Researcher: An exposed isoleucine sits among charged and polar side chains on a helix of our target, a DUF4276 family protein from Bacteroidales.

The target sequence is: MGNYVFLNICLYTEGTTDIRFLENIVQQTYERAAIQAYGEIDIELHVITIDKTGLNFTQQVLKAAQKAKQEYGATIICVHSDADSSSIDNTLNTKFVPAQRCLLEQENDSCSKILVNLIPVHMTEAWILADKRLLKQQIGTTLSDTELNLNKDPESISNPKQAIENAIRIARQNIVKRRRRNLGIGELYAPLGQLINIDQLMDLKSYRQFWDNVINSLKQLNLMRAN

The starting minibinder, 87 residues long, is: MEELKAELRRLLRSGGSKAEKKEAKRLGRRLLVRFIRANLESSSREELFRAFQKDMGISEKEVAQVFASLSHLVNAFFSHREAFRRN

Folding the sequences together gives this model.
């Protein structure tokens, strides 16, 4: 089957700070997974924003999935939520299982119904730590992982954002004061997302779970073999 | 195929609205995957890059504009060559 498919995929995140990193990761993950699909798949990612005031997680997901369907005709919505622990199980069971049930109960074609869970262990920044070579390159440092206090399993670090901020501070000790103010983690999200080595992310259990969810979403659309 | 290559060149040379740059990346991805599948014997990233550039009829600067986000596919090819076979 040599067909061509155009696939709109939407991304919703609970926070806004991670979007620049995650939009690149989701796009590239789907592009890589699509290599295994039947025919050719063209991927376009759309970030969904909603007014979440007063909404619980399930209500946020429903509103985002309705917007994804209404604006982009998207069947797939990727939703990010940090695990805030060393395991994704609590977040999966308390947030994503009820949200998926809610979506499936909606009228046909009223919302995106394929929910793809994106749940980094602890927080999104654990995934940045999968490619320490790239992180150091983007910070502009030649210091070792040990000197930066990054010689640890990324998913064992309970506050990986703080670990990265500390590494930037250590690396900047020899930089003039003006340039130090300009080297925040916020400037790194987009280039890290664009350049990160997916093979390094595959070393992380939480990314492998996301990869499996991406593959399963394509199987649900009959774009690759179900077995 | 030649129509797609011509369209890629047109998009890259159009002065580049945000929408046109986005479409150039998408079309570049399609053509890159097809090119890789037709050239599974390539031995290095640089060899593949130059052959693709020549086949598309685009400059080094134009290839760089498209490929900023596509290096992950080239890396995937050289790490997992069999994944590109027969799709």
């Amino acid at each position: 089957m040599g067909n061509y498919v155009f696939l709109n995929i939407c991304l919703y995140t609970e926070g806004t700070t991670d979007i620049r990193f995650l939009e690149n990761i989701v796009q590239q993950t789907y592009e890589r997974a699509a290599i295994q699909a039947y025919g050719e798949i063209d991927i376009e990612l759309h970030v969904i924003t909603i007014d979440k005031t007063g909404l619980n997680f399930t209500q946020q997901v429903l509103k985002a999935a309705q917007k994804a369907k209404q604006e982009y005709g998207a069947t797939i919505i990727c939703v990010h939520s940090d695990a805030d622990s060393s395991s994704i199980d609590n977040t999966l069971n308390t947030k994503f299982v009820p949200a998926q049930r809610c979506l499936l109960e909606q009228e046909n074609d009223s919302c995106s119904k394929i929910l793809v869970n994106l749940i980094p262990v602890h927080m999104t920044e654990a995934w940045i730590l999968a490619d320490k070579r790239l992180l150091k390159q983007q910070i502009g440092t030649t210091l070792s992982d040990t000197e930066l206090n990054l010689n640890k399993d990324p998913e064992s670090i309970s506050n990986p954002k703080q670990a990265i901020e500390n590494a930037i501070r250590i690396a900047r000790q020899n930089i003039v004061k003006r340039r130090r103010r300009n080297l925040g983690i916020g400037e790194l999200y987009a280039p890290l997302g664009q350049l990160i080595n997916i093979d390094q992310l595959m070393d992380l259990k939480s990314y492998r779970q996301f990869w499996d969810n991406v593959i399963n979403s394509l199987k649900q659309l009959n774009l690759m073999r179900a077995n | 195929m030649e129509e797609l290559k011509a369209e890629l060149r047109r998009l890259l040379r159009s002065g580049g609205s945000k929408a046109e740059k986005k479409e150039a990346k998408r079309l570049g991805r399609r053509l890159l995957v097809r090119f890789i599948r037709a050239n599974l014997e390539s031995s290095s990233r640089e060899e593949l890059f130059r052959a693709f550039q020549k086949d598309m009829g685009i400059s080094e600067k134009e290839v760089a504009q498209v490929f900023a986000s596509l290096s992950h596919l080239v890396n995937a090819f050289f790490s997992h060559r069999e994944a590109f076979r027969r799709n």

How do they meet?

Modeller: Binder helix 2 lays basic side chains along the target's acidic strand, at Glu40, Asp42 and Glu44. Helices 2, 4 and 5 converge on that isoleucine, Ile35. All structures and binding effects here are computed, not measured. Each step alters the template, meaning the best design so far.

Researcher: Binder Ala76, in helix 4, rests against target Arg32. Is A76V predicted to harm or help the complex?

Modeller: To harm it, greatly. The variant has no reliable bound position, perhaps because branched valine cannot fit where alanine does. The start remains the template.

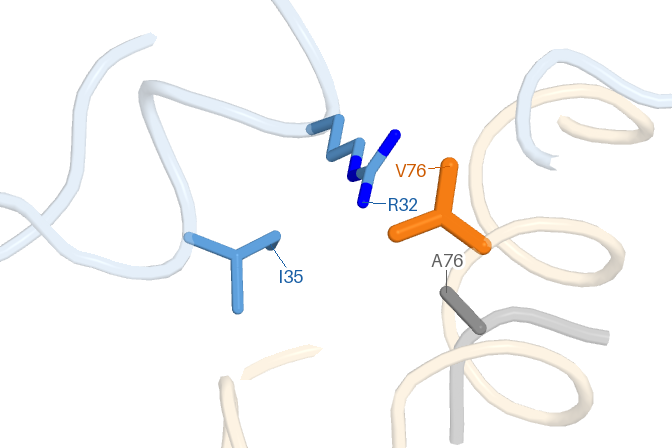
A76V beside target Arg32 and Ile35, with the old side chain gray, the new one orange and target residues blue. These views use one predicted model apiece and draw its polar contacts as dashes; the text follows the consensus of the predictions, so the two can differ.

Researcher: R29Y and L73I come together. In helix 2, binder Arg29 touches target Glu31, hydrogen-bonds to Ile41's backbone and pairs with Asp42; in helix 4, Leu73 touches target Ile35. Is predicted binding up, down or flat?

Modeller: Up, and both substitutions enter the template. Tyr29 lies against Glu31 and hydrogen-bonds to its backbone, while Ile73 meets Glu31 and Ile35. Elsewhere, binder His72 gains target Ile198, though binder Val33, Arg34 and His80 lose contacts. A closer fit to the target helix may explain the gain, but neither substitution can be credited alone.

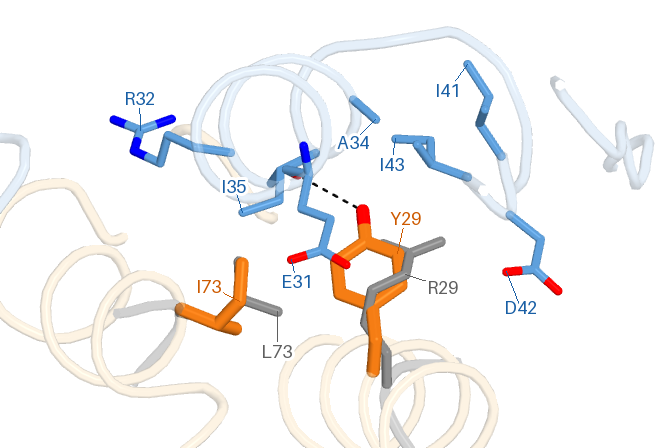
R29Y and L73I with target residues including Glu31, Ile35, Ile41 and Asp42.

Researcher: Binder Arg26, in helix 2, touches target Phe6 and pairs with Asp42; Phe84, in helix 5, covers target Ile35. Say whether R26K with F84I raises predicted binding.

Modeller: It doesn't; it lowers it sharply, and no dependable pose emerges. Losing arginine's reach, the aromatic ring or both could be responsible.

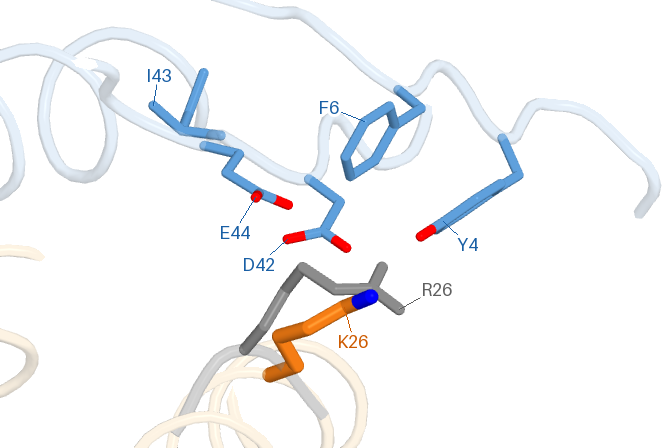
R26K near target Phe6, Asp42 and Glu44.

Researcher: His80, in a binder loop, leans on target Arg32. Is H80K expected to be harmful or helpful?

Modeller: Neither; roughly neutral, so the template keeps histidine. Lysine only grazes Arg32, suggesting that this contact contributes little.

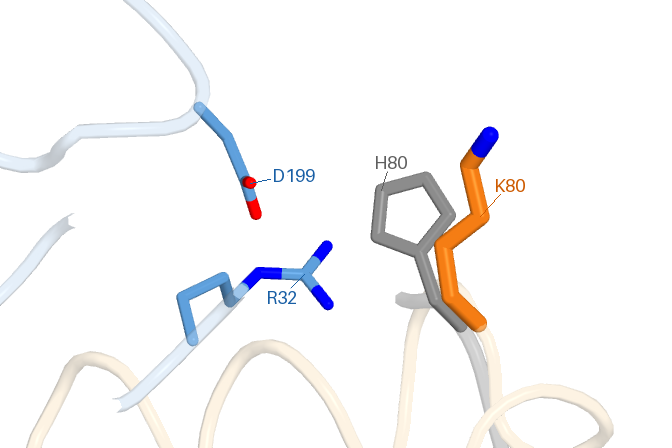
H80K near target Arg32 and Asp199.

Researcher: Y29R with F84L replaces the binder rings lying on target Glu31 and Ile35. Up, down or flat for modelled binding?

Modeller: Far down, with no convincing placement on the target. The starting design docks with Arg29, so suspicion falls more on F84L, though this step cannot separate them.

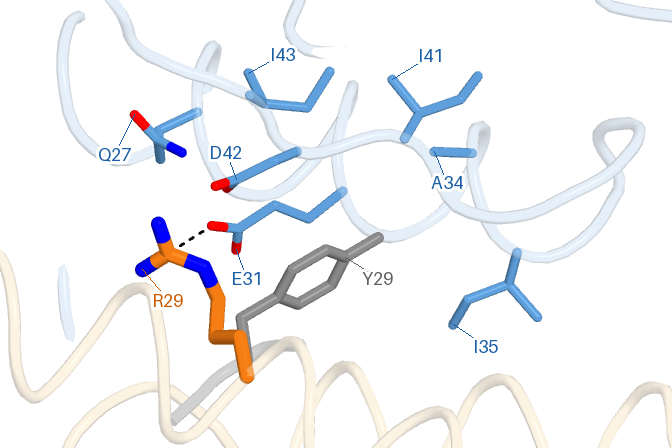
Y29R near target Glu31, Ile41 and Asp42.

Researcher: Binder Arg30, in helix 2, lies against target Tyr4 and forms a salt bridge with Glu40. Does R30Y raise predicted binding?

Modeller: It doesn't; it lowers it greatly, leaving the pose uncertain. Tyrosine cannot supply the positive charge, and its rigid ring may fit poorly.

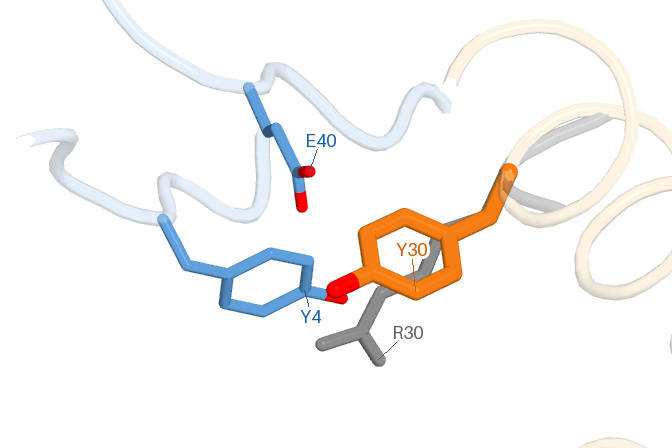
R30Y laid onto the earlier design's pose, beside target Tyr4 and Glu40.

Researcher: Binder Lys25, also in helix 2, has no lasting contact with the target. Is K25R harmful or helpful in the predictions?

Modeller: Helpful, and it joins the template. Arg25 forms a salt bridge with target Glu31. The charge is unchanged, so arginine's longer reach and broader tip probably make the difference.

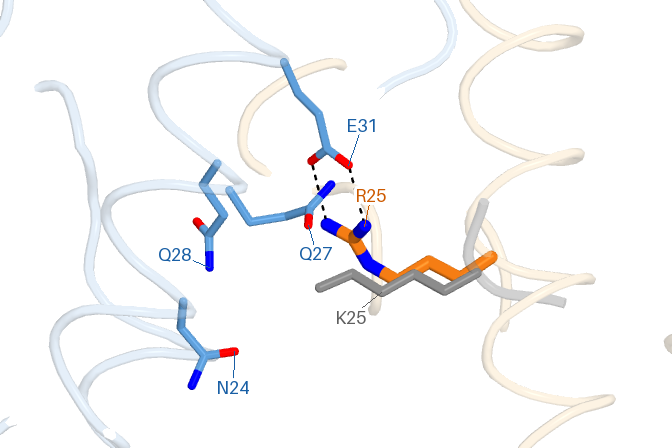
K25R near target Gln27, Gln28 and Glu31.

Researcher: In helix 4, binder His72 touches target Gln28, Glu31 and Ile198, hydrogen-bonding to Glu31, while binder Ser79 just brushes target Asp199. Up, down or flat: computed binding after H72T with S79R?

Modeller: Down, by a lot. Thr72 touches target Arg32 and Ile198 but loses Gln28 and Glu31. Arg79 pairs with Asp199, yet comes close to the positive Arg32. The lost histidine contacts, the repulsion or both may outweigh the new salt bridge.

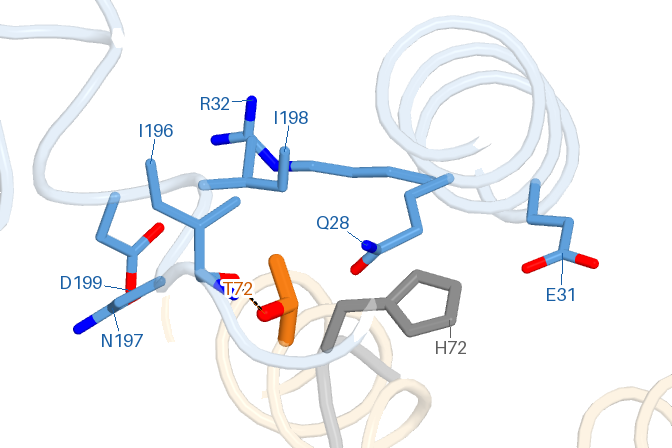
H72T among target Gln28, Glu31, Arg32 and Ile198.

Researcher: Binder Leu70, in helix 4, scarcely reaches target Glu31. Say whether L70I is expected to raise binding.

Modeller: No, to lower it. Ile70 makes no consistent target contact, and binder Arg26 loses its packing against target Phe6. Branching nearer the backbone may shift how the binder's helices sit together.

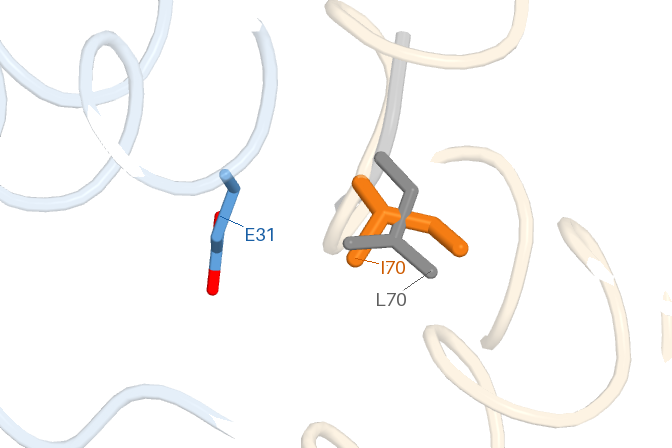
L70I near target Glu31.

Researcher: Binder Arg34, in helix 2, forms a salt bridge with target Glu40. Is R34A harmful or helpful to the modelled complex?

Modeller: Harmful. Alanine hardly reaches Glu40, and the missing charge pair is the likely cost.

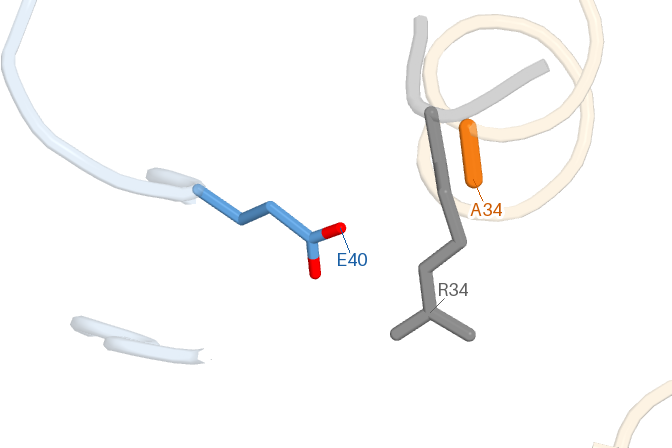
R34A beside target Glu40.

Researcher: Ile58, in a binder loop, lies away from the target. Does predicted binding go up, go down or stay flat with I58L?

Modeller: Up, so the template takes Leu58. It makes no regular target contact either, and the contacts don't explain the gain. An effect on the binder's own fold is possible.

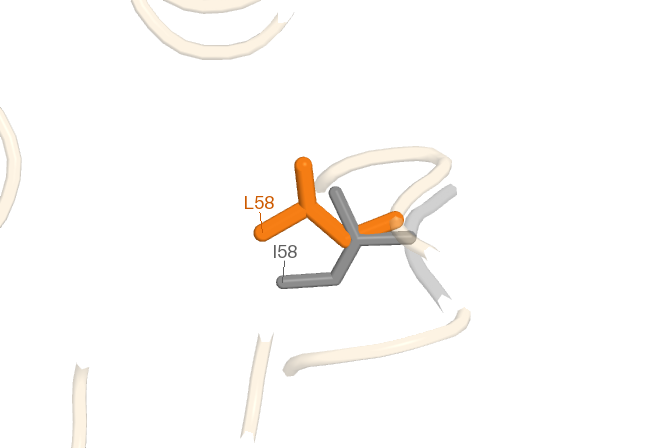
I58L, with no target residue close enough to draw.

Researcher: Binder Arg25 pairs with target Glu31, while Arg86, in the binder's end loop, has no settled target partner. Say whether R25H with R86W raises computed binding.

Modeller: It doesn't; binding is flat, and the template stands. His25 touches and hydrogen-bonds to Glu31, and Trp86 rests on target Gly39. Histidine may stand in adequately for arginine, or the substitutions may offset each other.

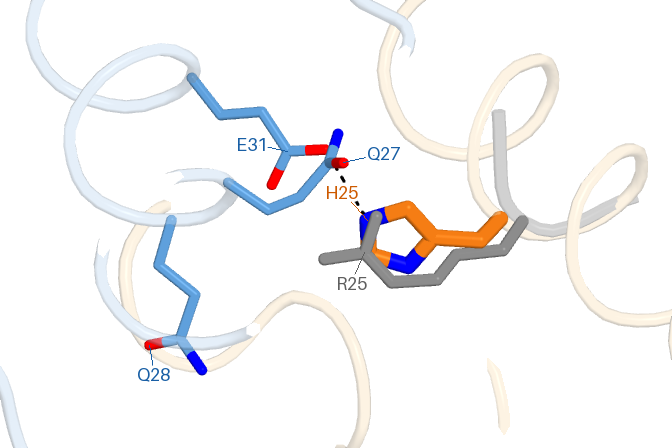
R25H near target Gln27, Gln28 and Glu31.

Researcher: Binder Arg37, in helix 2, hydrogen-bonds to the target backbone at Ile35, Ala37 and Gly39. Is R37V predicted to be harmful or helpful?

Modeller: Very harmful. Valine loses those bonds. New ones, from the binder's Ala83 and Arg85 backbones to target Arg225 and from binder Arg86 to Ile35's backbone, apparently fail to compensate. Arg37 probably caps the carbonyls exposed where the target helix ends, which valine cannot do.

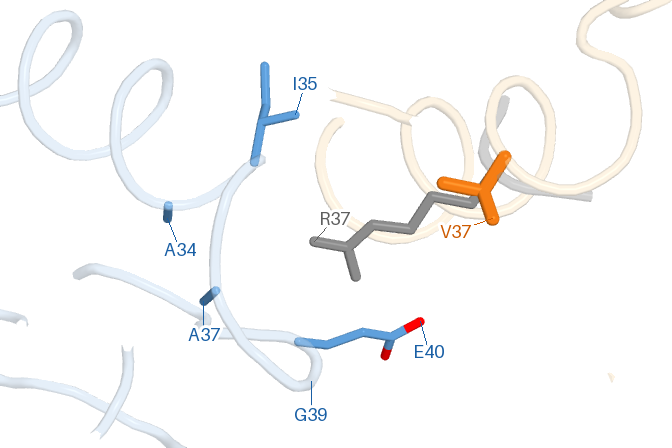
R37V near target Ile35, Ala37 and Gly39.

Researcher: F84M alone replaces the binder ring covering target Ile35. Is expected binding up, down or flat?

Modeller: Steeply down. Met84 keeps no stable hold on the target. Together with the isoleucine and leucine variants, which carry other substitutions, this suggests that the position needs the broad, rigid ring as well as hydrophobicity.

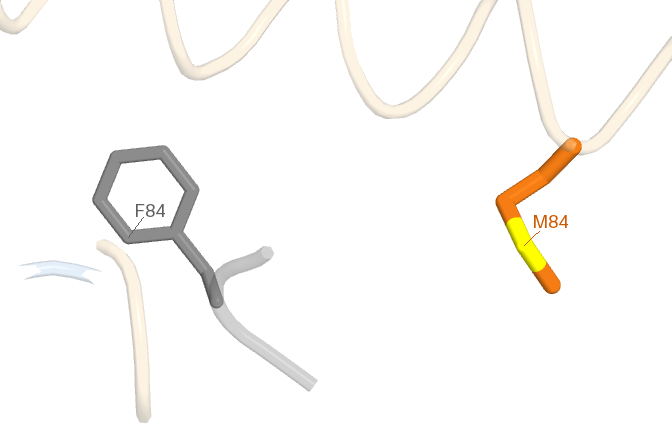
F84M with the old binder laid onto the new pose and no target residue close enough to draw.

Researcher: Back at the loop where binder His80 touches target Arg32, does H80N raise predicted binding?

Modeller: It doesn't; binding is flat, and histidine stays. Asn80 has no persistent target contact, so, as with lysine, the Arg32 contact looks dispensable.

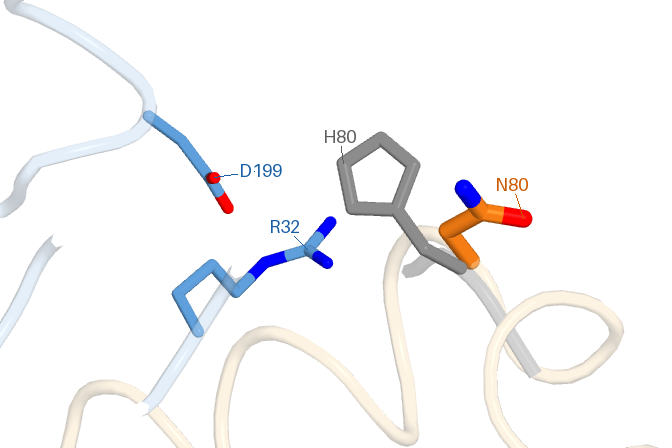
H80N near target Arg32 and Asp199.

Researcher: Binder Ala83, in helix 5, sits against target Ile35 and Gln36. Is A83I harmful or helpful to the predicted complex?

Modeller: Neither; roughly neutral, and it isn't kept. Isoleucine touches the same residues. Binder Arg34 gains packing against target Glu40 and binder His80 hydrogen-bonds to target Arg32 and Asp199, but binder Arg37 loses its bond to target Gly39. There seems to be room for bulk without a net reward.

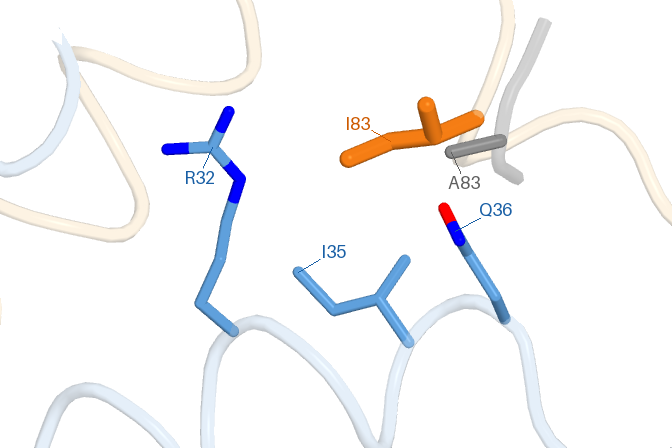
A83I near target Arg32, Ile35 and Gln36.

Researcher: Which design comes out best overall?

Modeller: The template carrying K25R, R29Y, I58L and L73I. It is predicted to bind far better than the start, with a confidently modelled interface.

Its sequence is: MEELKAELRRLLRSGGSKAEKKEARRLGYRLLVRFIRANLESSSREELFRAFQKDMGLSEKEVAQVFASLSHIVNAFFSHREAFRRN

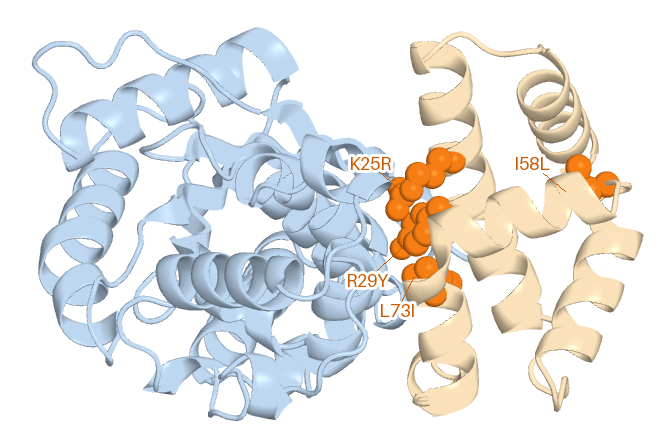
The final complex, with the target pale blue, the binder pale orange and side chains that differ from the start as orange spheres.

Researcher: What does this target want from a binder?

Modeller: The predictions favor hydrophobic cover for target Ile35, from binder Val33, Ala83 and especially the ring of Phe84, with Arg37 bonding to the adjacent target backbone. Along the acidic strand they favor binder arginines: Arg30 and Arg34 for target Glu40, and probably Arg26 for Asp42 and Glu44.

Around target Glu31, they prefer arginine to lysine at binder position 25, and favor Tyr29 and Ile73 as a pair. His72 looks worth keeping, though its effect is never isolated. Away from the interface, Leu58 is preferred, while binder positions 80 and 83 tolerate the changes tried.

They argue against valine at binder position 76, isoleucine at 70, nonaromatic replacements for Phe84 and the loss of arginine at 30, 34 or 37. More tentatively, they discourage a positive charge at 79, next to target Arg32.